Engineer: The target is the cyanophage outer membrane protein-like beta-barrel domain-containing protein.

Target sequence: MILKGIAATAATLALSGPALAGPFYANFERNDGFVGSQHGGAINELHVGVDGKLAENVSAYAQAGPAYLQPSSGDGDTQFSGKAGASVAISDSLGAYGEVSFLTGDDDASYGIKTGLRYDF

Starting minibinder: GKSLIIEFTFAKSKSPEEADFFFSRSLSEARRRGERILLAIEYYSYDPEEGTIYLILLRISEN

This is the structural model for those sequences.
Amino acid sequence: MILKGIAATAATLALSGPALAGPFYANFERNDGFVGSQHGGAINELHVGVDGKLAENVSAYAQAGPAYLQPSSGDGDTQFSGKAGASVAISDSLGAYGEVSFLTGDDDASYGIKTGLRYDF
Amino acid sequence: GKSLIIEFTFAKSKSPEEADFFFSRSLSEARRRGERILLAIEYYSYDPEEGTIYLILLRISEN
Repeated sequence: MILKGIAATAATLALSGPALAGPFYANFERNDGFVGSQHGGAINELHVGVDGKLAENVSAYAQAGPAYLQPSSGDGDTQFSGKAGASVAISDSLGAYGEVSFLTGDDDASYGIKTGLRYDF
Repeated sequence: GKSLIIEFTFAKSKSPEEADFFFSRSLSEARRRGERILLAIEYYSYDPEEGTIYLILLRISEN
């Protein structure tokens, strides 16, 4: 049975500036999943990443690192996750972006593809 | 001014927990950027031959 919680809770800590040289950054993210009011598990991700501009109107990023999966019952599991994406300004008011991501598992990995549009009024 | 953001997510996973995390991550990312979520719709499809769960998620938000 696939069931989605309405609420998603994330805690994010990001470090940038003088602690990391150049375009590099570190990111910690925790995502909790819920089925109604019941906690369905969590993923904690600690990534090191890089971002930059590829052109005047194109930017990109990539990040990866360990991922600690905490199911609602049972022992946690340490895996590896990452994502990479880019965005493009199509015009002064319109932009587009995409991202691919992965999360390892014991046998098979999970993958995600995300695309979006941003329109400024 | 304001911005309107429309986002599609497609994910292939082997467990409901992993599929749920892709959904939760999309919402968390939007909130972290200061976006107000106007609509979030998720659709799941299960392929018994492959034993895989597919997620399609549409999110509309503004900033």

Analyst: All structures and outcomes here are computed predictions and may not reflect real binding.

Engineer: The first round changes the binder's first strand: S to E at position 3 and F to T at position 8. S3 hydrogen-bonds to target R118 and D120, and F8 pairs its backbone with target T115. Does this make the binder stickier?

Analyst: No, it is predicted to be about equally sticky, so the starting design remains the incumbent. T8 keeps the backbone pairing. E3 forms a salt bridge with target R118 but sits near the negative D120, so attraction and repulsion may cancel.

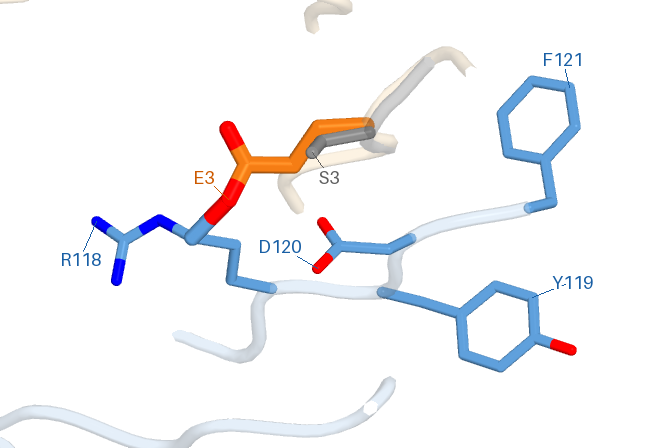
S to E at position 3 beside target R118 and D120, with the old side chain gray, the new one orange and target residues blue. Only one of the repeated predictions is pictured each time, with dashes for its possible hydrogen bonds; the text goes by what most predictions agree on, which may be fewer bonds.

Engineer: Next come E to D at position 7 and F to R at position 22. Strand residue E7 hydrogen-bonds to target Y97 and touches K114; helix residue F22 lies on target S110, Y111 and G112. Does the hold change?

Analyst: Yes, the binder is predicted to lose much of its hold, and its placement becomes uncertain. Aspartate may fall short of Y97, and arginine may suit the uncharged patch poorly, but the effects can't be separated.

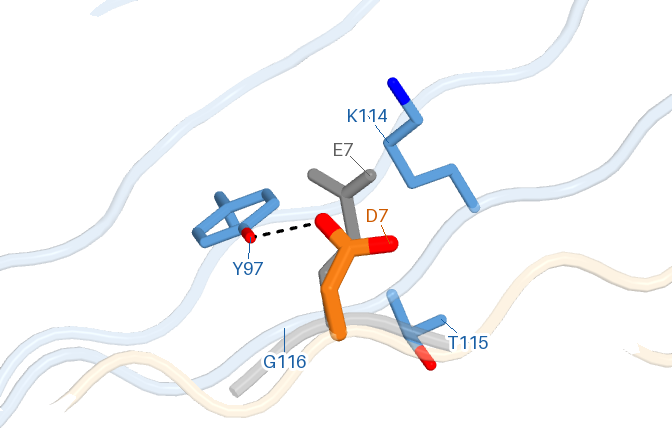
E to D at position 7, with target Y97 and K114.

Engineer: Take T to I at position 9, where the threonine only grazes target I113 and K114. Is this variant expected to bind less well than the incumbent?

Analyst: No, comparable binding is predicted, and the incumbent stays. I9 rests against target K114, apparently adding little.

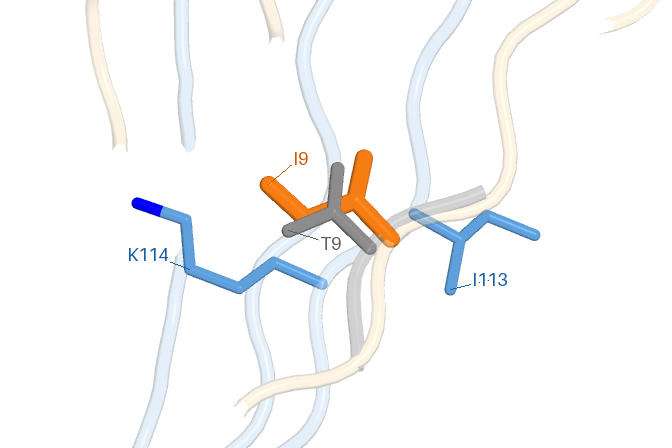
T to I at position 9, with target I113 and K114.

Engineer: What about L to R at position 4, whose backbone pairs with target Y119, plus E to I at position 7, the partner of target Y97? Stronger or weaker?

Analyst: A far weaker binder is predicted, with no reliable docking. Isoleucine cannot make the glutamate's hydrogen bond, though the new charge at position 4 could also be responsible.

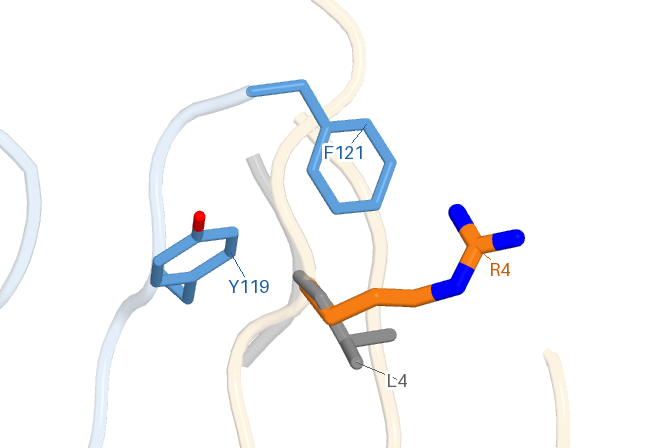
L to R at position 4 near target Y119 and F121, with the variant laid onto the earlier design's pose.

Engineer: Now K to R at position 12 and E to I at position 29. K12 pairs its backbone with target Y111. The binder's helical E29 forms salt bridges with target K83 and K114, though near the target's own E29 and E99. Upgrade or downgrade?

Analyst: A predicted downgrade, and the binding arrangement is unclear. Losing those salt bridges is a plausible cause, although R12 may contribute.

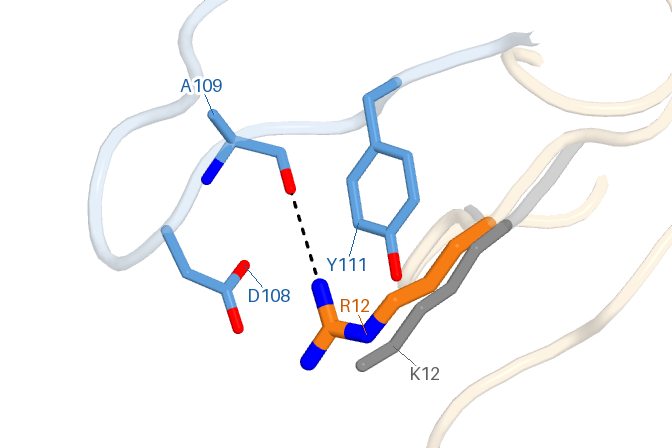
K to R at position 12, with target D108, A109 and Y111.

Engineer: In the helix, consider F to L at position 21 and R to K at position 25, which touch target I43 and N31 respectively. Is that stickier?

Analyst: Yes, it is predicted to be stickier and becomes the incumbent. L21 contacts target A42 and I43, while K25 keeps N31 and adds a salt bridge to E45. Either the flexible hydrophobe or the new charge pair could explain the gain.

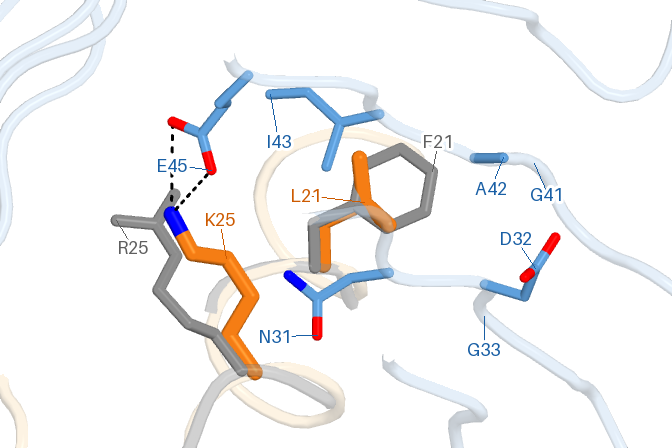
F to L at position 21 and R to K at position 25, with target N31, A42, I43 and E45.

Engineer: Suppose we swap in G to Q at position 1 and E to M at position 17. The terminal G1 just brushes target F121, and helical E17 hardly reaches target G40. Any difference in hold?

Analyst: Yes, it is expected to hold on better, so both carry forward. Q1 lies against target D120 and hydrogen-bonds to the F121 backbone. M17 settles onto target G41, L69 and P71, a nonpolar patch that probably prefers methionine to a charge. Either substitution may matter.

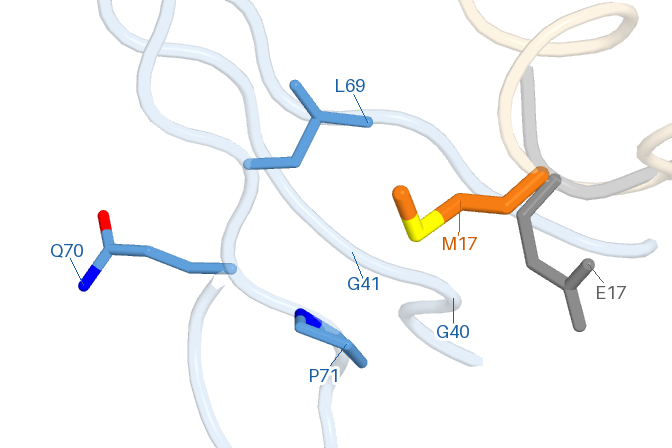
E to M at position 17, with target G41, L69 and P71.

Engineer: Next are S to L at position 3, which bonds to target R118 and D120, and I to V at position 6, backbone-paired with target L117. Is this variant expected to bind less well than the incumbent?

Analyst: Yes, weaker binding is predicted. V6 keeps the pairing, and L3 touches target R118, Y119 and D120 without serine's hydrogen bonds. That charged spot may prefer a polar partner, though valine's role is untested alone.

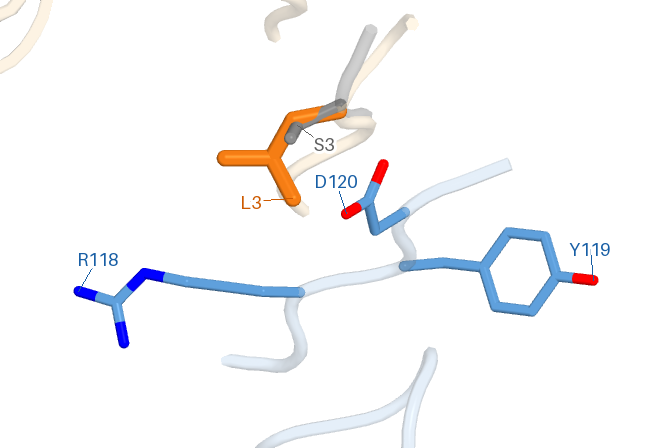
S to L at position 3, with target R118, Y119 and D120.

Engineer: Consider F to Y at position 22, over target S110 to G112, and S to Y at position 26, which scarcely meets target K114. Stronger or weaker?

Analyst: Weaker, by prediction. Both tyrosines hydrogen-bond to target S101, but binder M17 loses target G41 and L69, and binder K14 loses its salt bridge to target D108. The added bulk may shift the helix.

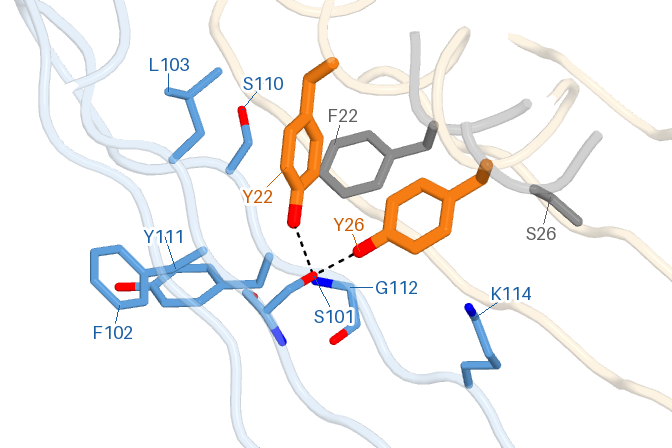
F to Y at position 22 and S to Y at position 26 near target S101, G112 and K114, with the old binder laid onto the new pose.

Engineer: Now E to R at position 29, between target K83 and K114, and R to I at position 32, which salt-bridges to target E29. Upgrade or downgrade?

Analyst: A large predicted downgrade. R29 pairs with target E29 but faces both positive lysines, and I32 finds no lasting partner. Charge matching probably matters here, consistent with the earlier isoleucine at position 29.

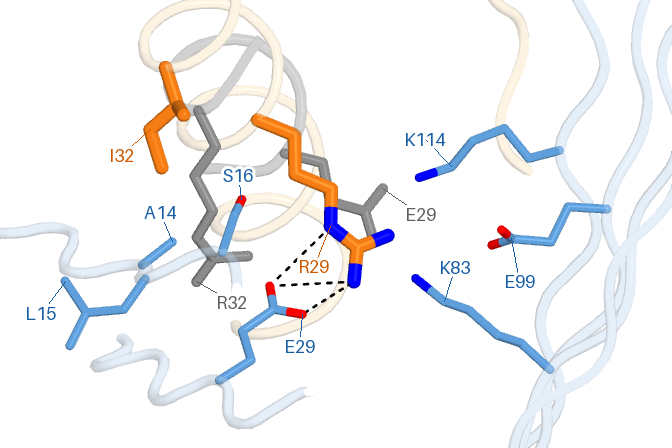
E to R at position 29 and R to I at position 32, with target E29, K83, E99 and K114.

Engineer: Does E to P at position 42 make it stickier? That glutamate, in the second strand, has no persistent target contact.

Analyst: Yes, stickier in the prediction, and it becomes the incumbent. P42 makes no persistent contact either, so the contacts don't explain the gain.

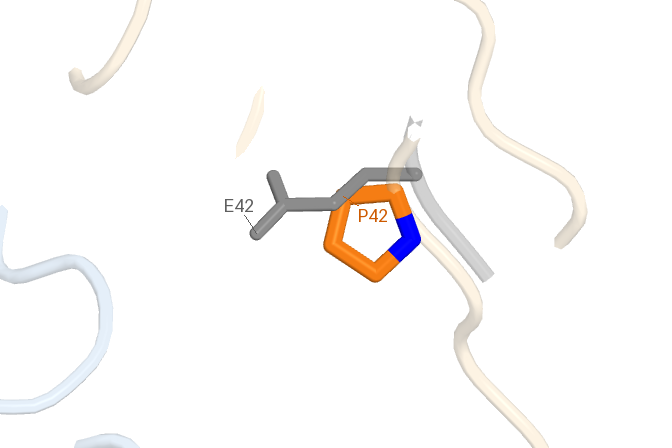
E to P at position 42, with no target residue close enough to be drawn.

Engineer: What of E to Y at position 7, beside target Y97 and K114, with F to M at position 10, backbone-paired with target I113? Does the hold change?

Analyst: Yes, a severe loss of hold is predicted, with no dependable placement. Every replacement of E7 has fared badly, suggesting its length and charge both matter, though each came with another substitution.

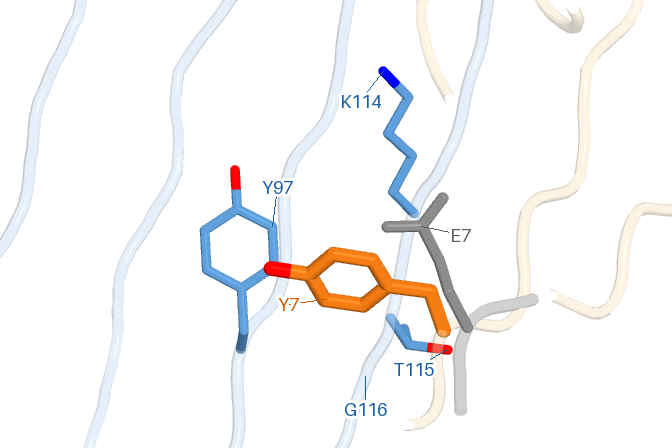
E to Y at position 7, with target Y97 and K114.

Engineer: Then I to N at position 5, which rests on target Y97 and R118, and K to T at position 25, which meets target N31 and E45. Is this variant expected to bind less well than the incumbent?

Analyst: Yes, much weaker binding is predicted. N5 hydrogen-bonds to target R118 but gives up the packing, and T25 keeps N31 but loses the E45 salt bridge. Both losses may count.

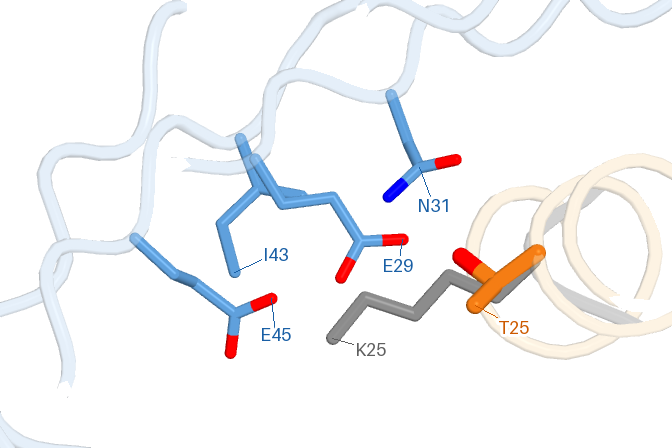
K to T at position 25, with target N31 and E45.

Engineer: Take I to W at position 6, backbone-paired with target L117, and M to F at position 17, on target G41, L69 and P71. Stronger or weaker?

Analyst: Neither; predicted binding is equivalent, so the incumbent stays. W6 preserves the pairing, and F17 covers target G40, G41, A42 and L69. Both sites seem to tolerate a larger hydrophobe.

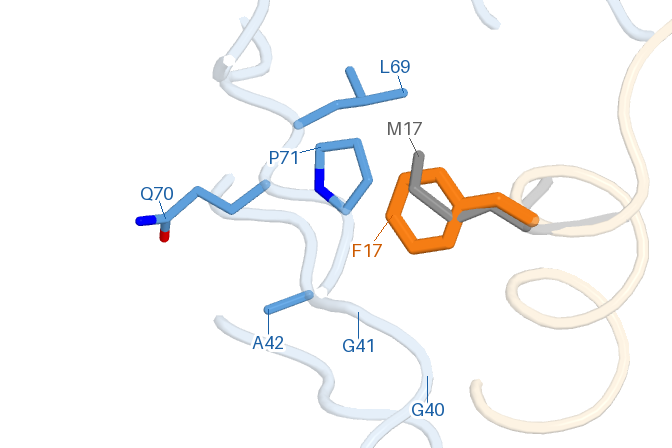
M to F at position 17, with target G40, G41, A42 and L69.

Engineer: Now E to R at position 18 and L to A at position 55. Helical E18 touches target L103 and hydrogen-bonds to S110; L55, in the third strand, has no regular target contact. Upgrade or downgrade?

Analyst: A predicted upgrade, and both carry forward. R18 lies along target L69 and L103, salt-bridges to D77 and hydrogen-bonds to the T104 backbone. A long chain with a positive tip seems suited to that site, though A55, still out of contact, could help indirectly.

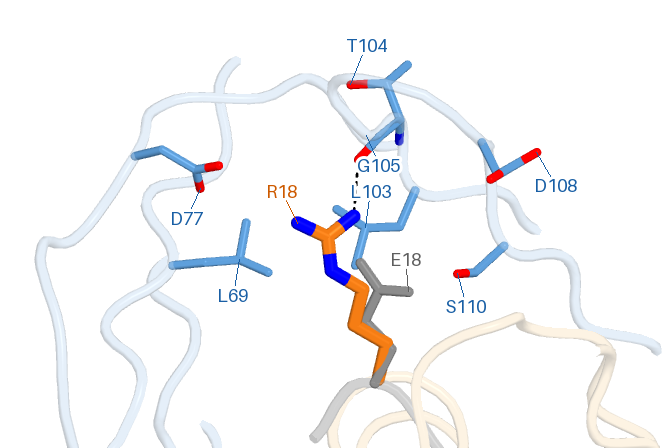
E to R at position 18, with target L69, D77, L103 and T104.

Engineer: Consider A to F at position 11, which skims target Y111 and G112, and R to F at position 18, the partner of target D77. Is that stickier?

Analyst: No, far less sticky is the prediction. F18 keeps target L69 and L103 but loses the polar bonds. F11 contacts target S110 and Y111 while binder F22 loses them, suggesting crowding.

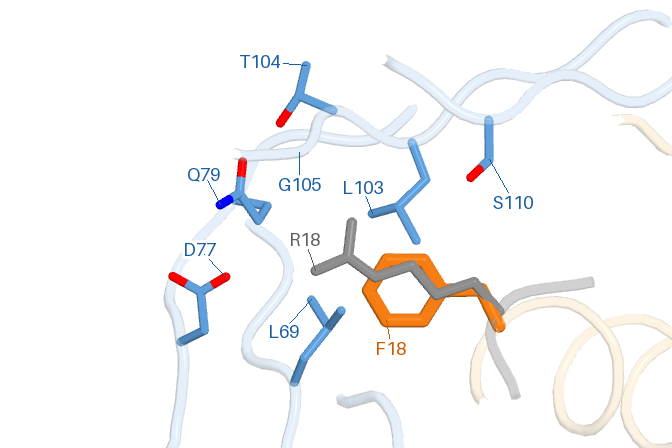
R to F at position 18, with target L69, D77, L103 and T104.

Engineer: Which design is best overall?

Analyst: The one carrying Q1, M17, R18, L21, K25, P42 and A55. It is predicted to bind far better than the start, with a confidently modelled interface.

Final sequence: QKSLIIEFTFAKSKSPMRADLFFSKSLSEARRRGERILLAIPYYSYDPEEGTIYAILLRISEN

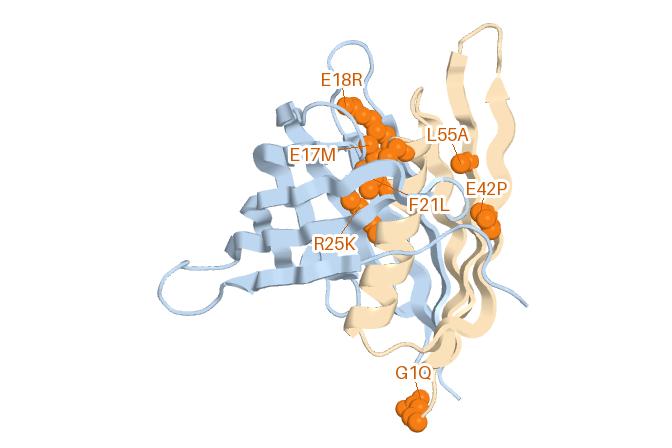
The final complex, with the target pale blue, the binder pale orange and side chains that differ from the start as orange spheres.

Engineer: What does this target want from a binder?

Analyst: The predictions favor a strand whose even positions, 2 through 12, pair backbones with target F121 through Y111. Along it, they favor a polar residue at 3, a hydrophobe at 5, glutamate at 7 and a small side chain at 11.

On the helix, they favor hydrophobes at 17 and 21, phenylalanine at 22, and matched charges: R18 with target D77, K25 with target E45, E29 with target K83 and K114, and R32 with target E29. They disfavor removing or reversing those charges and adding bulk around position 22. Most substitutions came in pairs, so these individual preferences remain inferences.